Biochemist: The target is the ribonuclease P protein component from Flavobacteriales, possibly one domain of it, and the binder is a nanobody. Each chain is numbered straight through from its first residue.
Target: MSPTFRKNERLTAPQVMEKLFSEGQSVKQYPFRLHWYSGPEVTQPFQVALSVPKRKVNRAVRRNRIKRKMREAYRLHKEEWLGQVQEPTAAMIVYLDSEDRPLEELERKICVLFEAFLQQQAEREK
Starting nanobody: QVQLVESGGGLVQAGDSLRLACAASGITDDSYNMGWFRQAPGKEREYIARISGEVRRAYYADSVKGRYTISRDNAKNTAYLQMNSLKPEDTANYYCAATKSYSGLNSVSGWSYWGQGTQVTVSS

Structure prediction before any mutation:
Amino acid sequence: MSPTFRKNERLTAPQVMEKLFSEGQSVKQYPFRLHWYSGPEVTQPFQVALSVPKRKVNRAVRRNRIKRKMREAYRLHKEEWLGQVQEPTAAMIVYLDSEDRPLEELERKICVLFEAFLQQQAEREK
Amino acid sequence: QVQLVESGGGLVQAGDSLRLACAASGITDDSYNMGWFRQAPGKEREYIARISGEVRRAYYADSVKGRYTISRDNAKNTAYLQMNSLKPEDTANYYCAATKSYSGLNSVSGWSYWGQGTQVTVSS
């Protein structure tokens, strides 16, 4: 149980969430889309919210199972990339599929998603 | 079945360059991470560089950063390691590796498939 997902790593601030969608950028690696924002309102090194939209997965039990898997995939792998984030960042990872998927697949896809994010963030700093 | 074959090793002088290649067979999609490790006599196998399949993001150990460049050609299923400004301490057996996993990629235990190695010897 060494990897954690603490309260200060979770994106909850409404002001930052509004900026995320109005001014942020995104990357897509199906079944995920990651929205991200690095403006001055972001004070923590990295905060993330995980979303399984009701429109995509309409049964609550299934949404909660998928979100639990997403949280686990993030928690297990985040230390591979958090040190490479170039500036304080707020992010939201959105599940785009309607079907449940194995944890192993979600782990791989979340890693590819973060690689794409890091590359996009690096290209922006040009 | 995934098989990896390294080539390009040899004997060179300090300051020279070499380019290693790792030809992969049995890889049917772009999801495999490919990497290079080396093992000098009397030492443990050490991570050098890796490149992801889908994003093709390159990563380097501090000991080779700035001197080595990893790349890949997905059409040929081949990874390359360009080694510049070679030093006698770069003398080692160089191994290619591949994995779909993202756990432990900077250590030997994170990799599923290995080549037989190619020897690089750098004389002063």
Nothing here has been measured at the bench: the structures and the effects of every mutation are computed predictions. The first variant is S52N, in CDR2. What does S52 do, and what happens with asparagine?

Structural biologist: In the parent sequence, S52 hydrogen-bonds to the target's E115, on a helix. S52N ranks far worse, so the parent sequence stays. The model finds no reliable placement for the variant, leaving no new contacts to read. Asparagine is also polar, so lost polarity is not the explanation; its larger size may be.

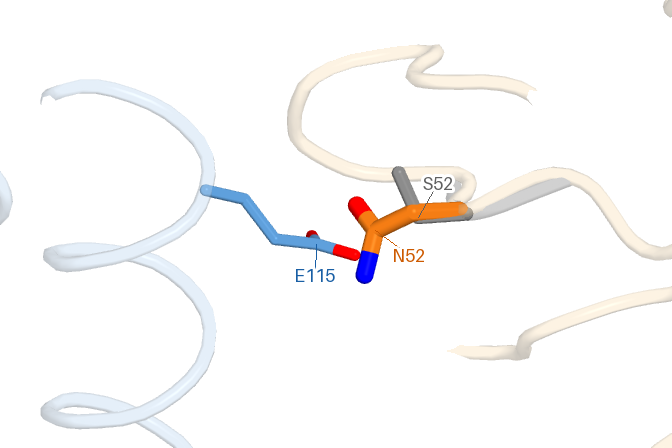
Close-up of S52N laid onto the earlier design's pose, with the old side chain gray, the new one orange and the target's E115 blue. Throughout, dashed lines are the polar contacts of just the one model drawn; only those that persist from model to model count as bonds in the text.

Biochemist: Next is S31T + V55F. S31 is in CDR1 and barely reaches the target's R108, while V55, in CDR2, packs against E115 and A116. Does a phenylalanine fit there?

Structural biologist: This variant is expected to be a much weaker binder, and the parent sequence is kept. Neither new residue can be assigned contacts, because the predicted complex is not dependable. Phenylalanine is much bulkier than valine and may crowd the helix, but the two mutations were made together, so the blame can't be divided.

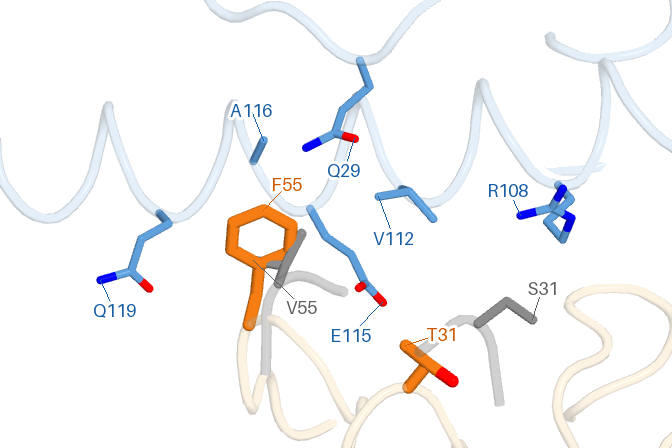
Close-up of S31T and V55F, with the target's Q29, R108, V112, E115, A116 and Q119.

Biochemist: The third variant is R57I + Y59L, both in CDR2. What would be given up?

Structural biologist: R57 hydrogen-bonds to the target's Q84 and packs on E115 and L118, and Y59 hydrogen-bonds to E115. With both replaced, the variant comes out far behind in the prediction, and the parent sequence is unchanged. No trustworthy interface is modelled. Isoleucine and leucine side chains cannot hydrogen-bond, which probably hurts beside Q84 and E115, though the pair doesn't show which loss matters more.

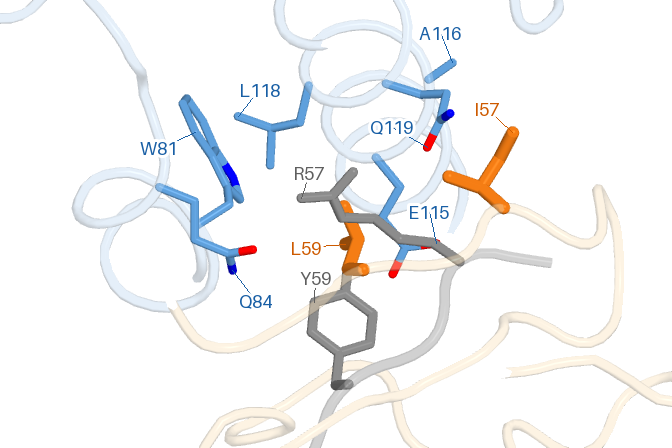
Close-up of R57I and Y59L, with the target's W81, Q84, E115, A116, L118 and Q119.

Biochemist: Now V55M + Y102S. V55 still packs on E115 and A116. What about Y102?

Structural biologist: Y102, in CDR3, packs on the target's R108, C111, V112 and E115, and also hydrogen-bonds to E115. The double mutation is predicted to be severely harmful, so the parent sequence carries on. Its binding position is left unresolved. Serine keeps a hydroxyl but has no aromatic ring to cover that helix, a likely part of the trouble; the contribution of V55M can't be separated.

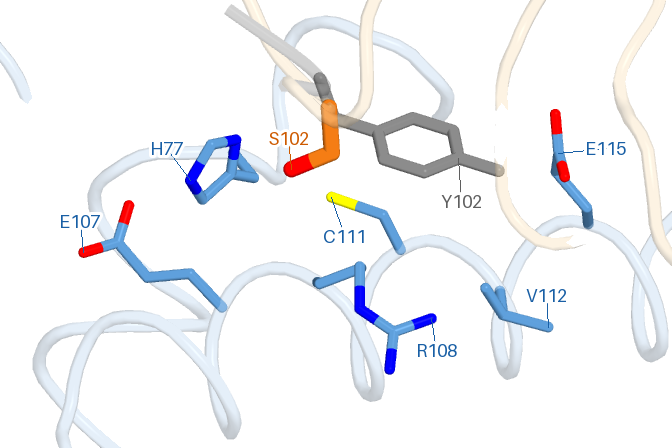
Close-up of Y102S laid onto the earlier design's pose, with the target's H77, E107, R108, C111, V112 and E115.

Biochemist: The next variant is V55I + R57W. It changes the valine beside E115 and A116, and the arginine that touches Q84, E115 and L118. How does it fare?

Structural biologist: It ranks better, and becomes the new parent sequence. I55 now packs on V112, E115, A116 and Q119, and its backbone hydrogen-bonds to Q119. W57 keeps the hydrogen bond to Q84 and packs on Q84, E115, L118 and Q119. Elsewhere, E54 loses its salt bridge with K109. The larger nonpolar surface plausibly outweighs that loss, but the two mutations share the credit.

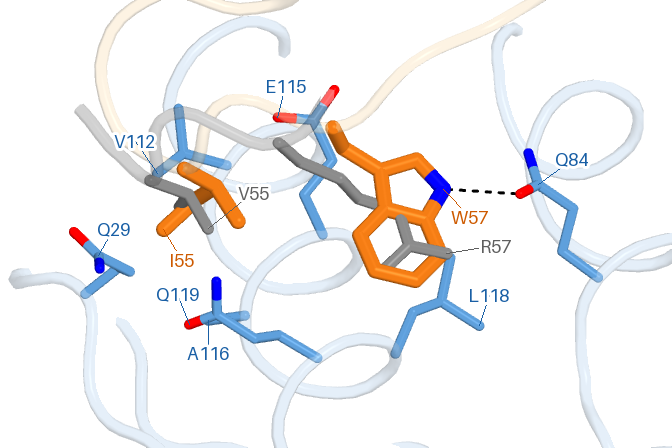
Close-up of V55I and R57W, with the target's Q29, Q84, V112, E115, A116, L118 and Q119.

Biochemist: From that parent sequence comes W57N + Y102W. One tryptophan goes from CDR2 and another arrives in CDR3, where Y102 packs on R108, C111, V112 and E115 and hydrogen-bonds to E115. Is that a fair exchange?

Structural biologist: Not in the prediction: the variant ranks far worse, and the parent sequence stands. The modelled complex is too uncertain to yield contacts. Asparagine offers much less surface than W57 had against Q84, E115, L118 and Q119, while W102 is aromatic but larger than tyrosine. Either change could be responsible.

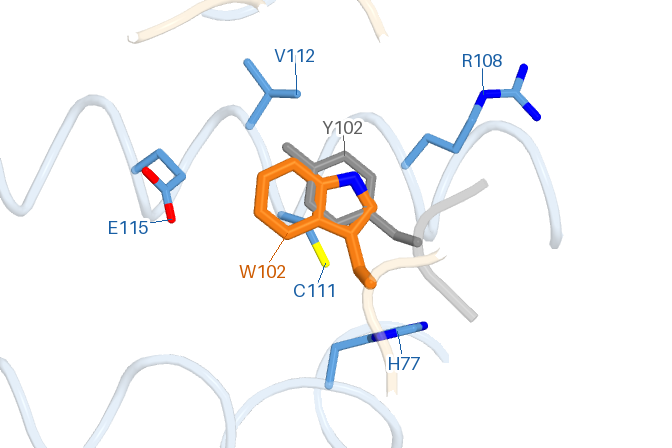
Close-up of Y102W, with the target's H77, R108, C111, V112 and E115.

Biochemist: Then N33I + S103K. N33, in CDR1, has no steady contact with the target; S103, in CDR3, hydrogen-bonds to E107. What does lysine do there?

Structural biologist: The pair is predicted to be helpful, and it is carried forward as the parent sequence. K103 packs on E107 and forms a salt bridge with it, whereas I33 still makes no steady contact. Opposite charges facing each other offer a sensible reason for the gain, although an indirect effect of N33I can't be excluded.

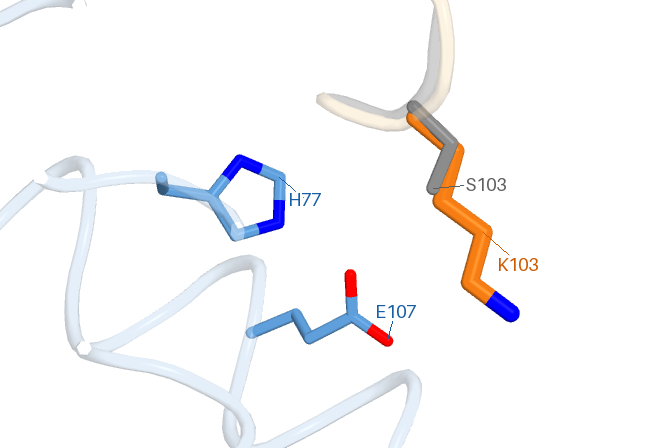
Close-up of S103K, with the target's H77 and E107.

Biochemist: The following variant is I55N + Y102D. I55 packs on V112, E115, A116 and Q119, with its backbone hydrogen-bonded to Q119, and Y102 sits over R108, C111, V112 and E115. Can polar residues serve at both places?

Structural biologist: The prediction puts this variant far behind, so the parent sequence remains. No binding arrangement emerges with any certainty. Asparagine is a poor match for the nonpolar part of the helix, and aspartate brings negative charge near E115 in place of an aromatic ring. Both are plausible causes, and the pair doesn't separate them.

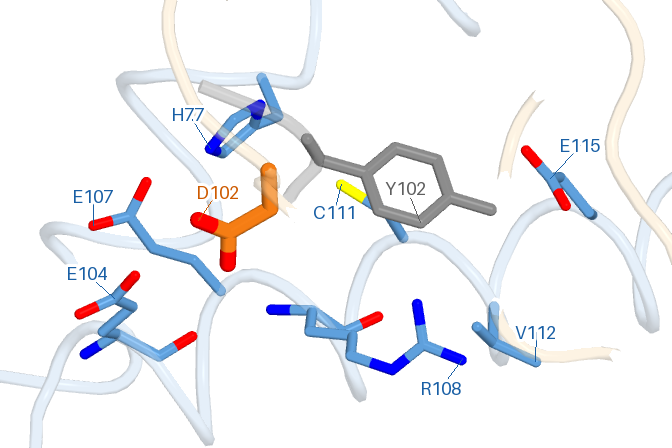
Close-up of Y102D laid onto the earlier design's pose, with the target's H77, E104, E107, R108, C111, V112 and E115.

Biochemist: A single mutation now: N106R, in CDR3. What does N106 touch, and what does arginine change?

Structural biologist: N106 hydrogen-bonds to the target's E80. With arginine the variant is expected to be a stronger binder, and it becomes the parent sequence. R106 packs on E80 and makes a salt bridge with it. Because this mutation stands alone, the predicted gain belongs to it, probably through the added positive charge facing a glutamate.

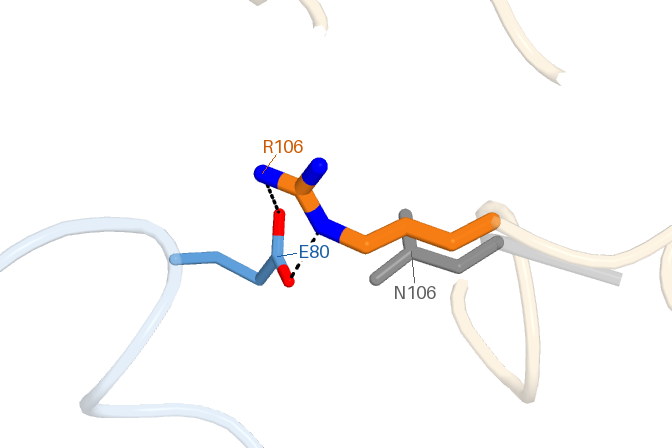
Close-up of N106R, with the target's E80.

Biochemist: Another arginine follows, S31R in CDR1. The serine barely meets R108. Is the longer side chain of use?

Structural biologist: It looks harmless but no more: the variant ranks about level with the parent sequence, which is therefore retained. R31 does pack on R108, yet it places one positive charge close to another. Extra contact and like-charge repulsion may roughly cancel.

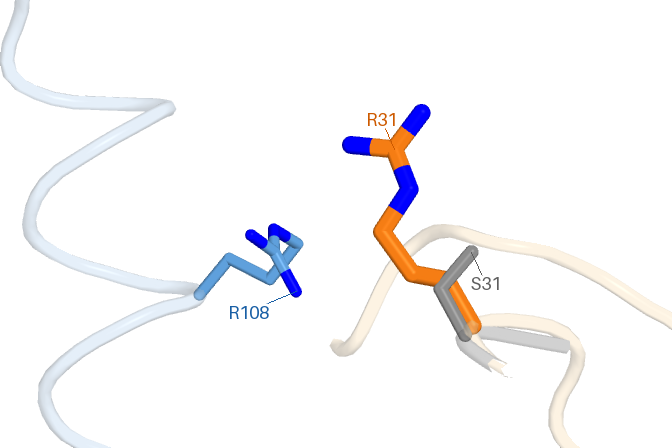
Close-up of S31R, with the target's R108.

Biochemist: W57S + Y102V next. W57 hydrogen-bonds to Q84 and packs on Q84, E115, L118 and Q119; Y102 has its packing along the helix and its hydrogen bond to E115. Can smaller side chains hold on?

Structural biologist: They are predicted to be strongly harmful together, and the parent sequence stays in place. The model gives no firm position for the nanobody. Both aromatic rings are gone, and valine can't replace tyrosine's hydrogen bond either, so lost surface is a reasonable suspect. How much each mutation contributes is unknown.

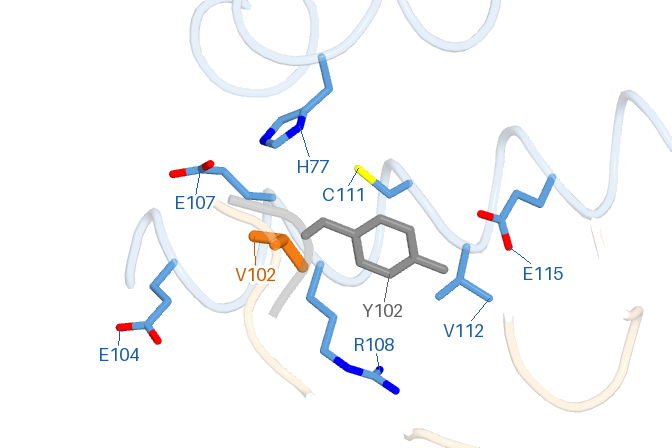
Close-up of Y102V laid onto the earlier design's pose, with the target's H77, E104, E107, R108, C111, V112 and E115.

Biochemist: What about S52V, made alone? S52 still has its hydrogen bond to E115.

Structural biologist: The variant ranks far worse, and the parent sequence is not replaced. Its pose can't be relied on, so there are no new contacts to describe. Valine is somewhat larger than serine and its side chain cannot hydrogen-bond, which leaves E115 without that polar partner. Either property could matter.

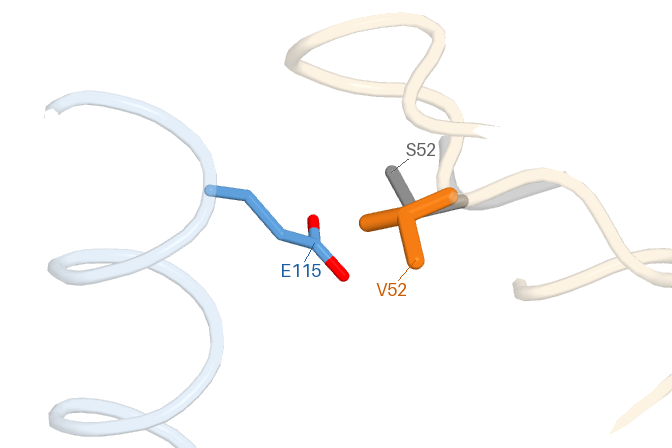
Close-up of S52V laid onto the earlier design's pose, with the target's E115.

Biochemist: I55V + Y102K restores the original valine in CDR2, where isoleucine packs on V112, E115, A116 and Q119. It also puts lysine in place of the tyrosine that contacts R108, C111, V112 and E115. What is the result?

Structural biologist: A much weaker binder is expected, and the parent sequence holds. The placement is again indefinite. The starting design carried V55 with a usable interface, so Y102K is the likelier problem: lysine loses the aromatic ring and adds positive charge near R108. That remains an inference, since the two were changed together.

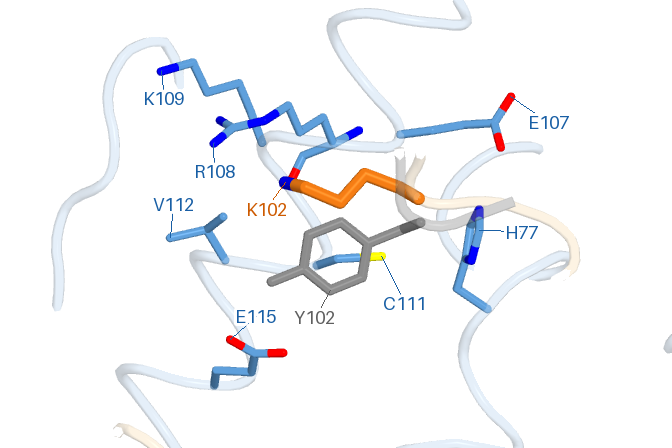
Close-up of Y102K laid onto the earlier design's pose, with the target's H77, E107, R108, K109, C111, V112 and E115.

Biochemist: Now R106L alone. R106 packs on E80 and forms a salt bridge with it. Could a nonpolar side chain do the job?

Structural biologist: The variant comes out behind in the prediction, plainly though not drastically, and the parent sequence is kept. L106 has no steady contact with the target. Nearby, W57 gains packing on A122 but loses it on Q84, while Y59 gains packing on Q84 but loses both its packing on E80 and its hydrogen bond to E115. Leucine has no charge to offer E80, which probably accounts for much of the drop.

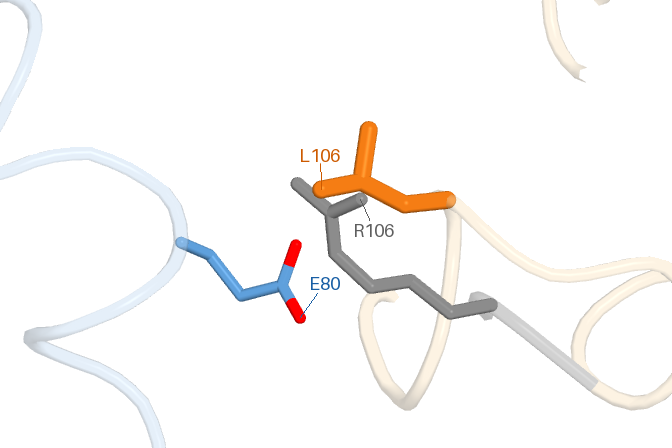
Close-up of R106L, with the target's E80.

Biochemist: S52E + K100D comes next. S52 hydrogen-bonds to E115, and K100, in CDR3, only grazes R108. What do two acidic residues do?

Structural biologist: Together they are predicted to be very harmful, leaving the parent sequence as it was. No interface can be read from the model with confidence. E52 would bring a negative charge, and a larger side chain, towards the target's E115, so repulsion is a fair guess. The share due to K100D is not isolated.

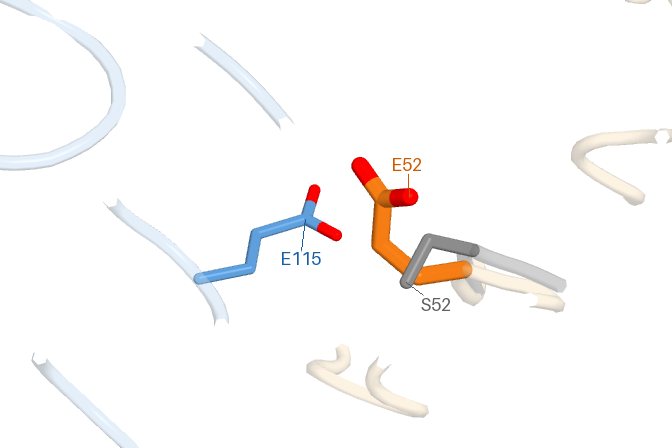
Close-up of S52E laid onto the earlier design's pose, with the target's E115.

Biochemist: W57Y + Y102L keeps an aromatic residue in CDR2, where W57 meets Q84, E115, L118 and Q119. In CDR3, leucine replaces the tyrosine that packs on R108, C111, V112 and E115. Is that enough?

Structural biologist: The variant ranks far below the parent sequence, which continues unchanged. The predicted structure doesn't settle, so the new side chains have no dependable contacts. Leucine is nonpolar but lacks both the ring and the hydrogen bond to E115, and tyrosine is smaller than tryptophan. The data can't say which mutation costs more.

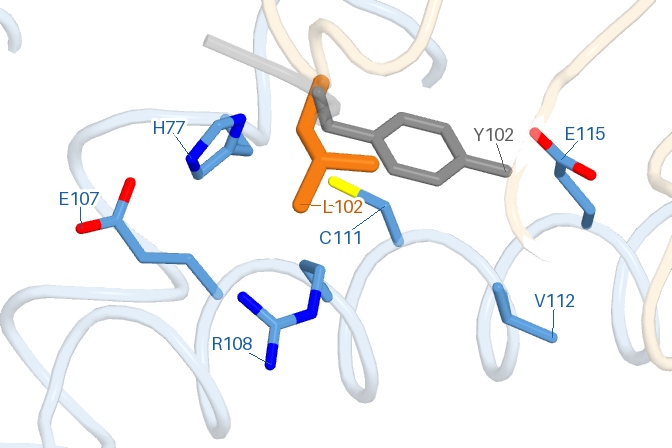
Close-up of Y102L, with the target's H77, E107, R108, C111, V112 and E115.

Biochemist: Then Y59L + Y102Q. Y59 now packs on E80, W81 and E115 and hydrogen-bonds to E115; Y102 has its usual contacts with R108, C111, V112 and E115. What follows from losing both tyrosines?

Structural biologist: A large predicted loss, so the parent sequence is retained. The model can't place this nanobody reliably. Glutamine is polar enough to hydrogen-bond but has no aromatic ring, and leucine lacks a hydroxyl. Losing two tyrosines beside E115 is a plausible cause, shared between the mutations.

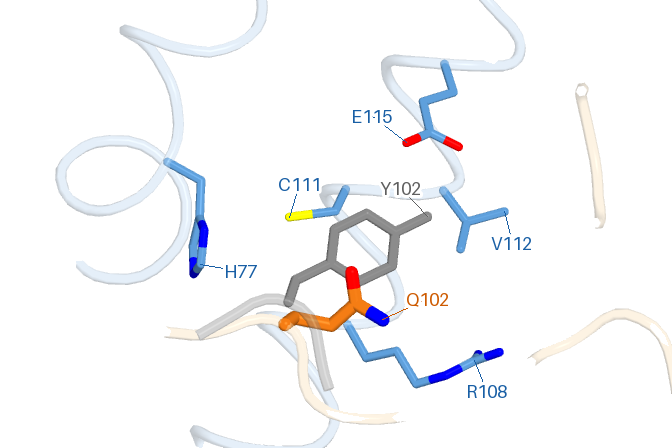
Close-up of Y102Q laid onto the earlier design's pose, with the target's H77, R108, C111, V112 and E115.

Biochemist: And E54I + W57H, both in CDR2? E54 has a salt bridge with R108 and packs on V112, and W57 has its contacts with Q84, E115, L118 and Q119.

Structural biologist: This variant is also expected to be a far weaker binder, and the parent sequence stays. The nanobody sits differently on the target: I54 packs on E115, and H57 has no steady contact. Isoleucine can't pair with R108's charge, and histidine is smaller than tryptophan. Both may contribute to the shift.

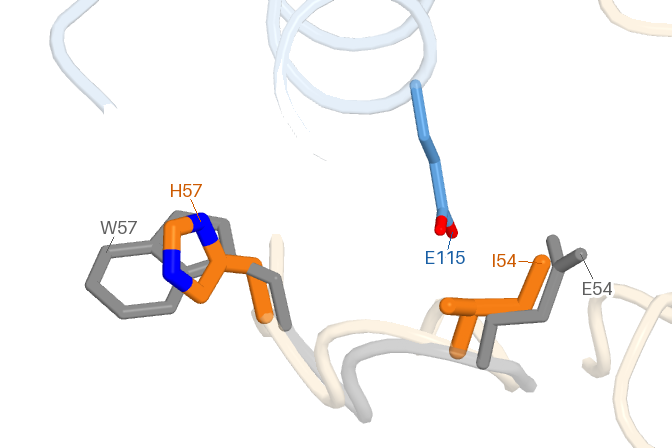
Close-up of E54I and W57H, with the old binder laid onto the new pose and the target's E115.

Biochemist: Which sequence is the overall best?

Structural biologist: The parent sequence that took shape with N106R. It carries N33I, V55I, R57W, S103K and N106R, ranks far better than the starting design, and has a confidently predicted interface.
Best design: QVQLVESGGGLVQAGDSLRLACAASGITDDSYIMGWFRQAPGKEREYIARISGEIRWAYYADSVKGRYTISRDNAKNTAYLQMNSLKPEDTANYYCAATKSYKGLRSVSGWSYWGQGTQVTVSS

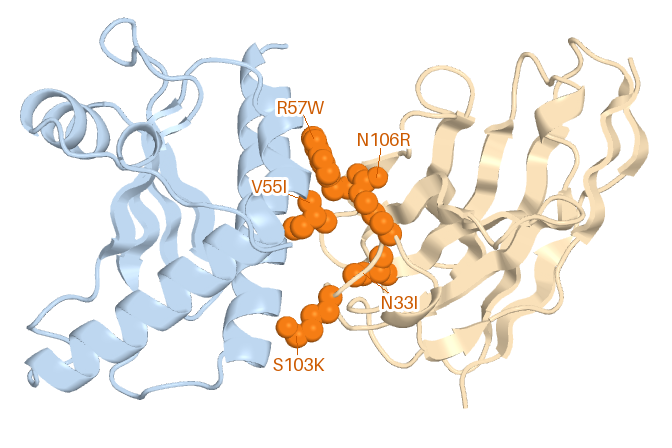
The whole final complex, with the target pale blue, the binder pale orange and the side chains that differ from the start as orange spheres.

Biochemist: So what does this target want from a binder?

Structural biologist: The predictions favor a CDR2 and CDR3 surface that matches a helical face both nonpolar and rich in glutamate. At 52, keep the small serine by E115; asparagine and valine each fail alone, and glutamate fails alongside K100D. At 55, isoleucine suits V112, A116 and Q119, while phenylalanine, methionine and asparagine appear only in failing pairs. At 57, tryptophan does well over Q84, L118 and Q119, though its gain came together with V55I, and every later replacement was also paired.

Y102 looks like an anchor over R108, C111, V112 and E115. All seven replacements rank far worse, but always with a second mutation, so its importance is strongly suggested rather than proven. Y59 deserves the same caution. E54 is best kept acidic opposite R108, on the evidence of one paired variant.

Positive charge is favored opposite the target's glutamates: R50 and R106 both form salt bridges with E80, and K103 does so with E107. The case is clearest at 106, where arginine helps and leucine hurts, each tested alone. Avoid acidic side chains facing E115, and expect little from another positive charge beside R108. Whether any of these designs truly binds is still unknown.